A tyrosine sits in a loop beside an acidic strand and a helix, and together they form the site considered here. The target is a dinitrogenase iron-molybdenum cofactor biosynthesis domain-containing protein from Halarcobacter, and the binder is an antibody Fv.

Target sequence: MTKFVFPTKEQLSYISPVESGFEDSEYLTILSCIGQEIDSVDIIQNPYLDNENKFMEMCKDEHINVVMSPKKNHLPIKELQENGISVYKVDTNKKVLNIFSDFVQDKLERLNS

Starting Fv: VH: EVQLQQSGAELVRPGALVKLSCKASGFSVNDFAIHWVKQRPEQGLEWIGRIRPLKGEIIYDPKFQGKASITADTSSNTAYLQLSSLTSEDTAVYYCARYSIETGSAGFTYWGQGTSVTVSS VL: DIQMTQSPASLSVSVGETVTITCRASENINKALAWYQQKQGKSPQLLVYATDDLADGVPSRFSGSGSGTQYSLKINSLQSEDFGNYYCQHGLLGKPWTFGGGTKLEIK

Computed backbone of the complex, before any changes:
């Protein structure tokens, strides 16, 4: 089971478009997948990302493996990487399912510190 | 290339049982859910259920609970639909289907050619 | 089960016309809506998924739209190959998936 987190403001499951960043998104959409399939989707209220410790706590509590972000700002990228959590660059306004498809097809670039 | 090859047409008696097959090629049935869809000319398409062998998960529409049994054999890369206690309402074409990586769970890209089941008295 | 009400049940139109087929869900389906075309004697073919994403190889004269409980498929400038049956389908995770009753599109 691999878990992905996306910054979103809509509650449209895997159809939700990604927001411009985690600091501005009202929700986090968490995608759980098995193999190359979406298994389930959870939507949670977003802790404020200017608190990097709260973001890391969320990632640990939810067992996040991959962070999907339009940008580096307001993310503890170094700490995420040290905990085995990959961070990928994604386009704002792209739907969660389309980004997942891009990931499975190796079309996404990593975000490095 | 992804393909779903279904078994041939069935002519069966009321009260009997039939088992339909859907052989996958180009992918493993362990990696993707296989869905089953019934089509009667007057009622359109009906989703029967799905199997995810990797998760050990089988889900049915409540209308098919007790009627349908979905299984898979990963060693032969084949999914099966078993229909029991057949009546004239079971006369239909039955499809197996799979979504693509691109569509995710949002739509069925791949369909078998369909198996015609005729229940005659 | 979520009820999918599709209209019209049939249409008779000419090549070159523009048509709209509608699909109403009995509850919010969060834009998890697909459209299929089926030619007589053949398997269904995916046209649109996630409300407005075109499947690979589908011509741009097809488009989907909608939100909440109301969805539409629009076909601009109909071609002779567009005649056949059309079905909507919701794809909400955690619910049995259901199809609309279908729309038969015939050449006038």
């Amino acid at each position: 089971m691999t878990k992905f987190v996306f910054p979103t403001k809509e509650q449209l499951s895997y159809i939700s478009p990604v927001e411009s960043g985690f600091e501005d998104s009202e929700y986090l959409t968490i995608l759980s997948c098995i193999g190359q399939e979406i298994d389930s989707v959870d939507i949670i209220q977003n802790p404020y990302l200017d608190n990097e410790n709260k973001f890391m706590e969320m990632c640990k509590d939810e067992h996040i493996n991959v962070v999907m972000s339009p940008k580096k700002n307001h993310l503890p990228i170094k700490e995420l990487q040290e905990n085995g959590i990959s961070v990928y660059k994604v386009d704002t306004n792209k739907k969660v399912l389309n980004i997942f498809s891009d990931f499975v097809q190796d079309k996404l670039e990593r975000l490095n510190s | 290339e992804v393909q779903l090859q279904q078994s041939g047409a069935e002519l069966v008696r009321p009260g009997a049982l039939v088992k339909l097959s859907c052989k996958a090629s180009g992918f493993s049935v362990n990696d993707f859910a296989i869905h089953w869809v019934k089509q009667r000319p007057e009622q359109g398409l009906e989703w029967i259920g799905r199997i995810r062998p990797l998760k050990g998960e089988i889900i049915y529409d409540p209308k098919f609970q007790g009627k349908a049994s979905i299984t898979a054999d990963t060693s032969s890369n084949t999914a099966y639909l078993q229909l029991s206690s057949l009546t004239s309402e079971d006369t239909a074409v039955y499809y197996c289907a799979r979504y693509s990586i691109e569509t995710g769970s949002a739509g069925f890209t791949y369909w078998g050619q369909g198996t015609s089941v005729t229940v005659s008295s | 089960d979520i009820q999918m009400t599709q209209s019209p049940a049939s249409l008779s139109v000419s090549v070159g016309e523009t048509v709209t087929i509608t699909c109403r869900a009995s509850e919010n389906i969060n834009k998890a809506l697909a459209w299929y075309q089926q030619k007589q004697g053949k398997s269904p073919q995916l046209l649109v998924y996630a409300t407005d994403d075109l499947a690979d190889g589908v011509p741009s004269r097809f488009s989907g739209s909608g939100s909440g409980t109301q969805y539409s498929l629009k076909i601009n400038s109909l071609q002779s190959e567009d005649f056949g049956n059309y079905y909507c389908q919701h794809g909400l995770l955690g619910k049995p998936w259901t199809f609309g009753g279908g729309t038969k599109l015939e050449i006038k």

Every structure and outcome here comes from computation, and none from measurement. Binder residues are marked VH or VL and numbered sequentially along each chain; unmarked residues belong to the target. Each mutant is made from, and compared with, the baseline, meaning the best design so far.

## VH 103 and 105

Is VH T103→W with VH S105→V a gain or a loss for binding? A large predicted loss.

In the baseline, VH T103 grazes L97, while VH S105 rests against Y14 and hydrogen-bonds to it through its own backbone. The mutant cannot be placed reliably on the target, so its contacts offer no explanation, and neither change can be blamed alone.

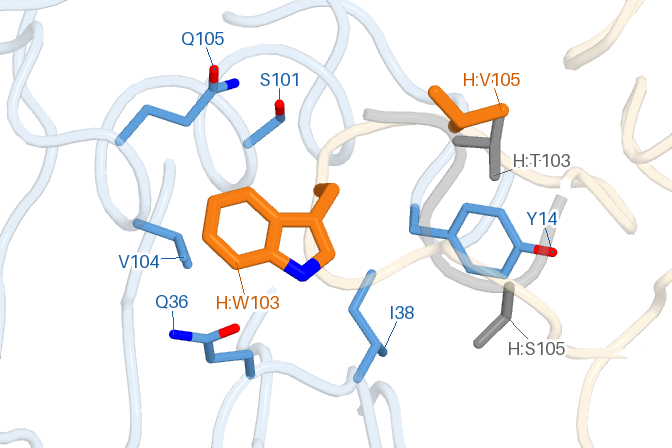
VH T103→W and VH S105→V overlaid on the baseline pose, with old side chains gray, new ones orange and target residues, including Y14, I38 and S101, blue. Each close-up shows one of several predicted models, with close polar atoms joined by dashes; the text goes by what most predictions agree on, which may be fewer bonds.

## VH 33 and 103

Does VH A33→V with VH T103→I improve or worsen binding? It is predicted to worsen it greatly.

The baseline's VH A33 backbone hydrogen-bonds to E37, and VH T103 lies at the edge of L97. Again, no trustworthy pose emerges. Valine might crowd the approach to E37, but isoleucine could equally be responsible.

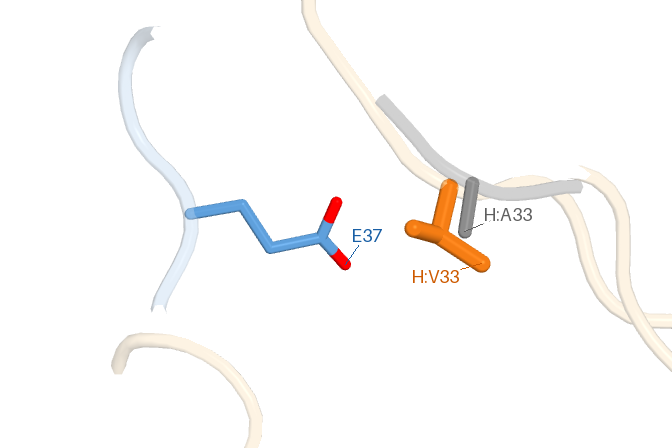
VH A33→V beside target E37.

## VH 31 and VL 93

Is binding preserved with VH D31→N and VL L93→T? No, predicted binding falls sharply.

VH 31 loses its faint contact with E37. Where VL L93 packs against Y14, threonine only brushes Y14 and D39. Packing also disappears between VH S105 and Y14, and between VL A50 and L97. Reduced nonpolar cover for the tyrosine ring is a plausible cause, though the changes are not separated.

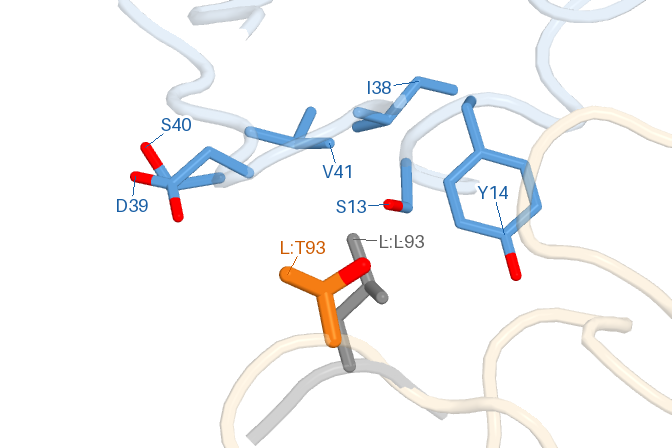
VL L93→T with target Y14 and I38 through V41.

## VH 32 and 106

Does VH F32→H with VH A106→W weaken the interaction? Yes, the modelled interaction weakens.

VH F32 lies against Q36 and E37; histidine packs only against Q36, adding a hydrogen bond there. VH A106 scarcely reaches Y14 and L97, whereas tryptophan hydrogen-bonds to Y14 and presses against it and I38. However, VH S105 loses its hold on Y14, and VH I101 trades V104 for F100. This rearrangement of CDR-H3 may cost more than the new contacts repay.

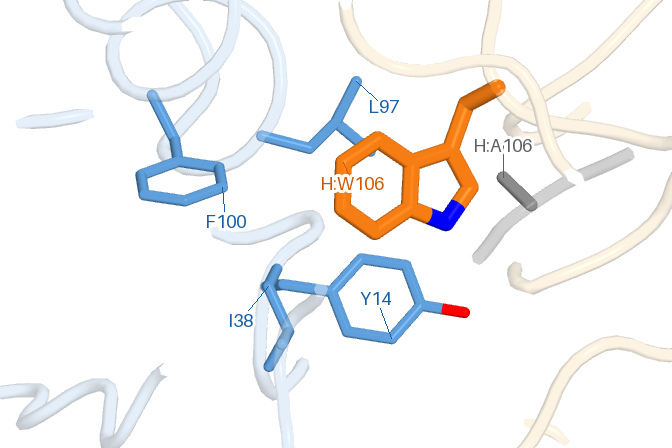
VH A106→W near target Y14, I38, L97 and F100, with the baseline binder overlaid on the new pose.

## VH 54

Does VH L54→Y weaken or strengthen the binder's grip? Neither; the computed grip is essentially unchanged, and leucine stays.

Both side chains pack against I34. Tyrosine also contacts and hydrogen-bonds to E37, but VH F32 loses its packing there, suggesting an even trade.

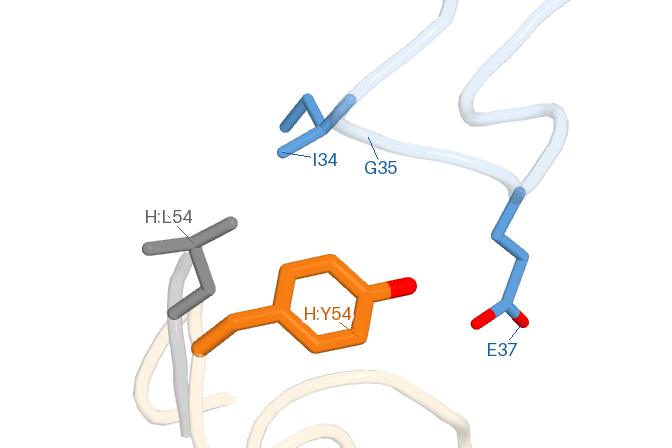
VH L54→Y with target I34, G35 and E37.

## VL 50

Would you count VL A50→R as a gain or a loss? The prediction is a heavy loss.

The alanine sits against L97, its backbone hydrogen-bonded to K95. With arginine there is no dependable pose to inspect. A long, positive side chain probably fits poorly in a close contact beside a lysine.

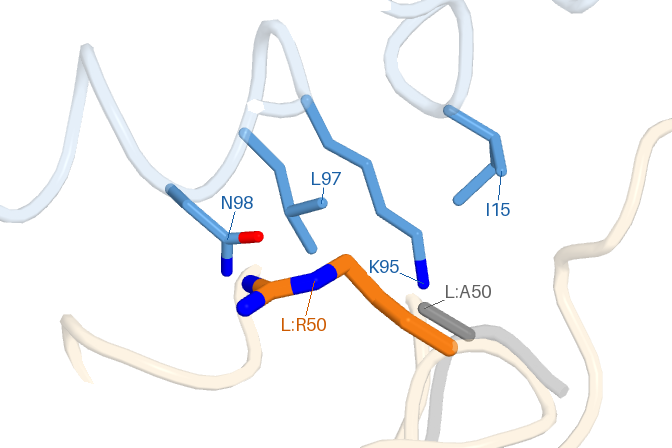
VL A50→R overlaid on the baseline pose, near target I15, K95, L97 and N98.

## VH 31 and 33

Is binding better or worse with VH D31→L and VH A33→G? It is predicted to be better, and this mutant becomes the baseline.

VH D31 grazes E37, and leucine likewise only skims G35, Q36 and E37. Glycine keeps the backbone hydrogen bond to E37. Elsewhere, VH E102 gains packing against Q105 and VH E57 no longer sits near the like-charged D39, although VH S105 loses packing against Y14. Removing a methyl group may let the loop settle more comfortably, but either change could contribute.

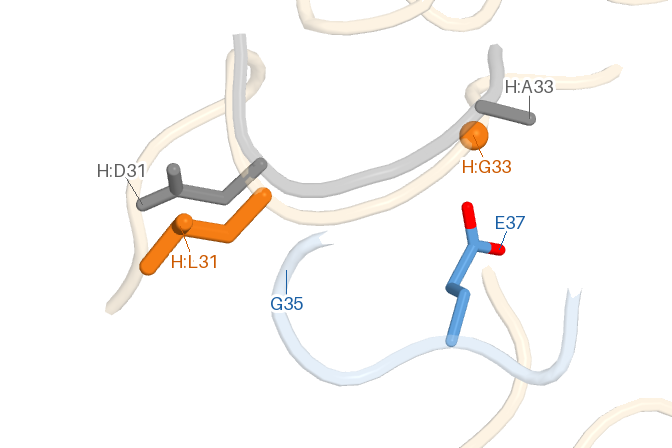
VH D31→L and VH A33→G with target G35 and E37.

## VH 31 and VL 97

Does binding survive VH L31→D with VL W97→A? It survives and improves in the prediction, so both changes join the baseline.

The restored aspartate replaces leucine's glancing contacts with a backbone-to-backbone hydrogen bond to Q36. VL 97 makes no consistent target contact before or after, yet nearby VL L93 gains packing against I38 and V41, while VH E102 loses Q105. Removing the bulky tryptophan may help indirectly by giving CDR-L3 room, though its effect is not isolated.

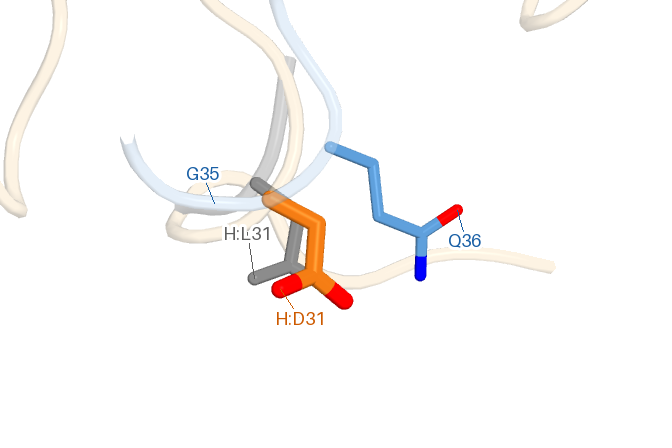
VH L31→D beside target G35 and Q36.

## VH 30 and 52

Is the interaction weakened by VH N30→D with VH R52→G? No, the modelled interaction is essentially unaffected, and the baseline stands.

Either residue at VH 30 just reaches G35. Glycine gives up the arginine's salt bridges to E37 and D39, and VH K55 loses its bridge to D39 too. New packing, by VH P53 against I34 and E37 and by VH D31 against Q36, may compensate. Salt bridges often yield little net energy, because charges must shed water to pair.

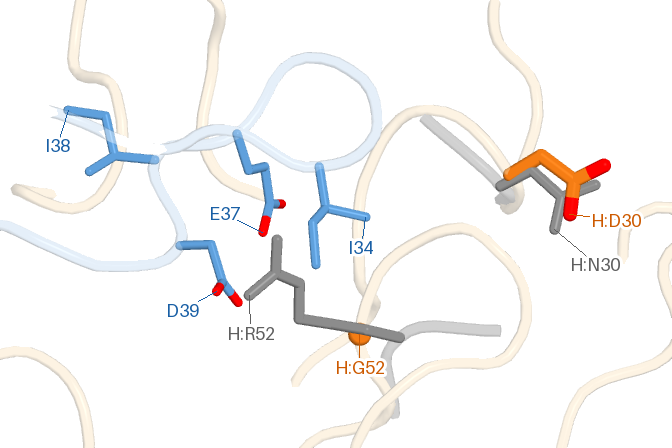
VH R52→G and VH N30→D with target I34, E37, I38 and D39.

## VH 103

Does VH T103→W alone loosen or tighten the grip? It loosens the predicted grip considerably.

Threonine grazes L97, and tryptophan, for all its size, only grazes L97 and S101. Meanwhile VH S105 loses its backbone bond to Y14, VH I101 its packing against Q105, and VL L93 its packing against I38. Extra nonpolar bulk here seems to disturb neighbouring contacts, which also fits the earlier mutants with tryptophan or isoleucine at this position.

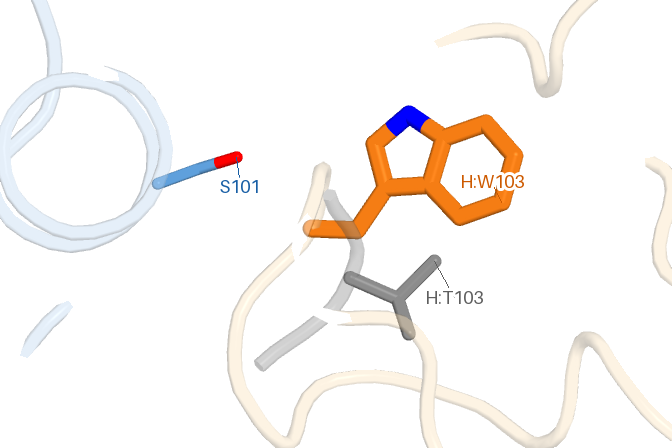
VH T103→W beside target S101.

## VH 30 and 106

Does binding gain or lose from VH N30→E with VH A106→S? The computed result is a wash, and neither change is kept.

Glutamate drops asparagine's faint contact with G35. Serine rests against Y14, which alanine merely brushes, and VH R52 adds a hydrogen bond to the I34 backbone. These small adjustments apparently bring no net benefit.

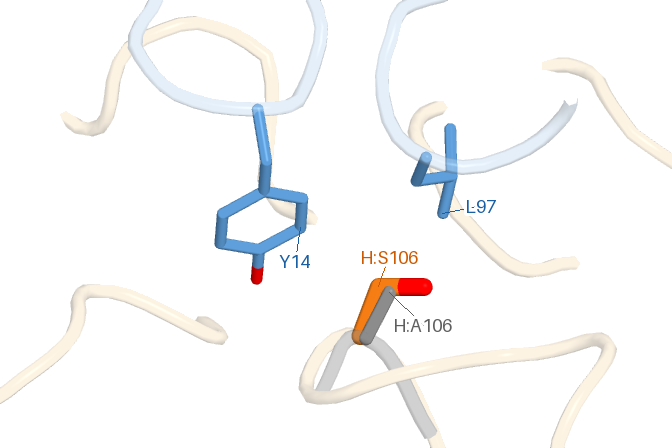
VH A106→S with target Y14 and L97.

## VH 105 and VL 93

Can you tell whether VH S105→R with VL L93→E improves or worsens binding? Predicted binding is much worse.

Arginine retains serine's backbone bond to Y14, and also reaches I38 and hydrogen-bonds to the D39 backbone. Glutamate exchanges leucine's packing against Y14, I38, S40 and V41 for a hydrogen bond to S13. Losing that packing while bringing negative charge near an acidic strand is a likely cost, though arginine may share the blame.

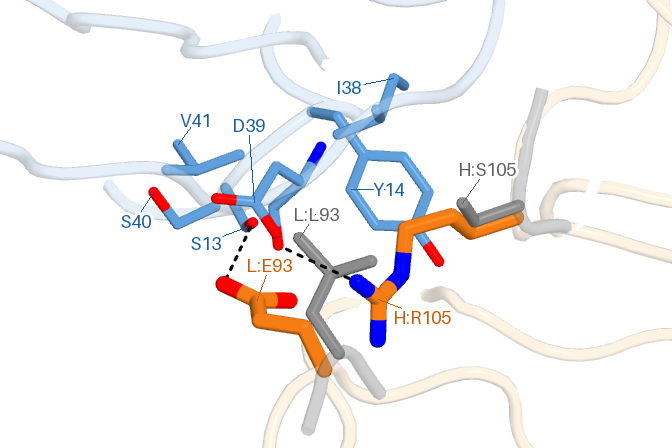
VL L93→E and VH S105→R with target S13, Y14 and I38 through V41.

## VH 102 and VL 93

Is binding maintained with VH E102→N and VL L93→H? No, it is expected to drop steeply.

VH 102 goes from light contact with L97, N98 and S101 to a backbone hydrogen bond with S101. Histidine keeps leucine's packing partners except V41, adds D39, and hydrogen-bonds to the D39 and S40 backbones. VL A50 shifts from L97 to I15. These contacts do not readily explain the drop, though burying a more polar side chain at VL 93 may be costly.

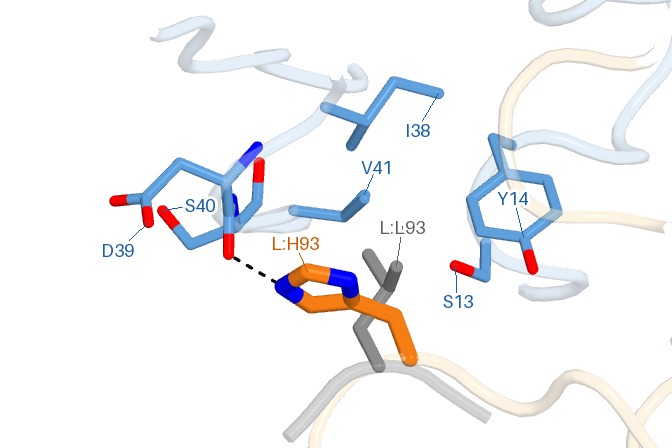
VL L93→H among target Y14, I38, D39, S40 and V41.

## VH 99

Does VH Y99→R weaken the interaction? No, the predicted interaction tightens, and this mutant becomes the baseline.

The tyrosine, hydrogen-bonded to E37 in the starting design, by now only brushes it, as does arginine. VH R52 and VH S105 gain packing against E37, and the VH E102 backbone bonds to S101. VH S105 gives up its bond to Y14, and VH I101 its packing against S101. Arginine forms no direct salt bridge, so the benefit may come from longer-range attraction to the acidic strand or from a reseated loop.

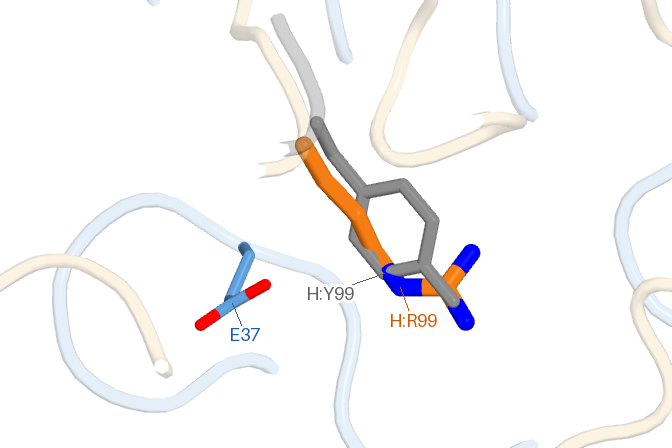
VH Y99→R beside target E37.

## VL 53

Is the grip weaker or stronger with VL D53→E? Weaker, as modelled, so aspartate stays.

Aspartate pairs with K95 and hydrogen-bonds to N98. Glutamate keeps the salt bridge but loses the N98 bond, and VH R52 and VH S105 lose their packing against E37. Since the charge is the same, the extra methylene presumably spoils the geometry.

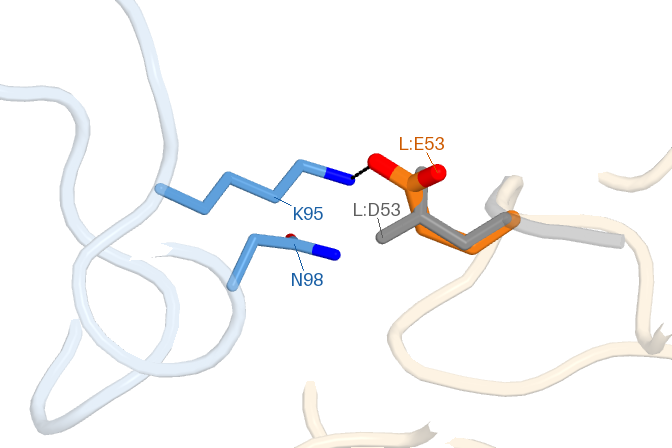
VL D53→E with target K95 and N98.

## What the predictions favor

The best design carries VH A33→G, VH Y99→R and VL W97→A, and is predicted to bind far better than the start, with a confidently modelled interface.

Final Fv: VH: EVQLQQSGAELVRPGALVKLSCKASGFSVNDFGIHWVKQRPEQGLEWIGRIRPLKGEIIYDPKFQGKASITADTSSNTAYLQLSSLTSEDTAVYYCARRSIETGSAGFTYWGQGTSVTVSS VL: DIQMTQSPASLSVSVGETVTITCRASENINKALAWYQQKQGKSPQLLVYATDDLADGVPSRFSGSGSGTQYSLKINSLQSEDFGNYYCQHGLLGKPATFGGGTKLEIK

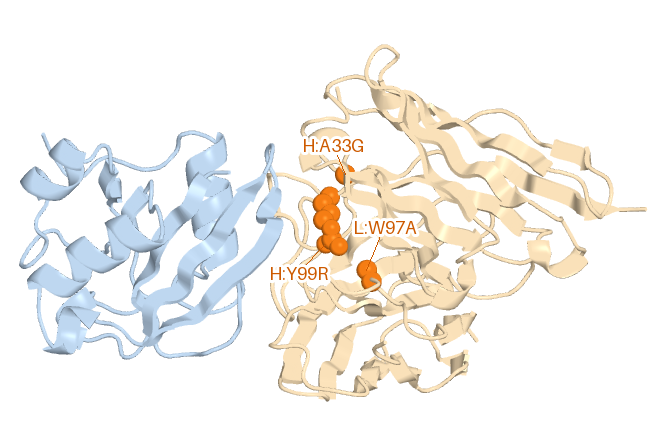
The whole final complex, with the target pale blue, the binder pale orange and side chains that differ from the start as orange spheres.

Around Y14, the predictions favor a backbone hydrogen bond from VL G91 and nonpolar leucine at VL 93. Every more polar replacement of that leucine fares much worse, though always alongside another change. Around K95, L97 and N98, they favor small alanine at VL 50 and short aspartate at VL 53, supported by aromatic VL Y49 and acidic VL D52.

Along the acidic strand, the favored design uses backbone bonds from VH D31 and VH G33, packing from VH F32 and VH L54, and positive charge at VH 99. VH R52 and VH K55 supply salt bridges that appear replaceable, while VH I101 packs against the helix.

The predictions discourage bulk at VH 103, arginine at VL 50 and a longer acid at VL 53. Near these close contacts, they generally prefer compact side chains that leave the neighbouring interactions intact.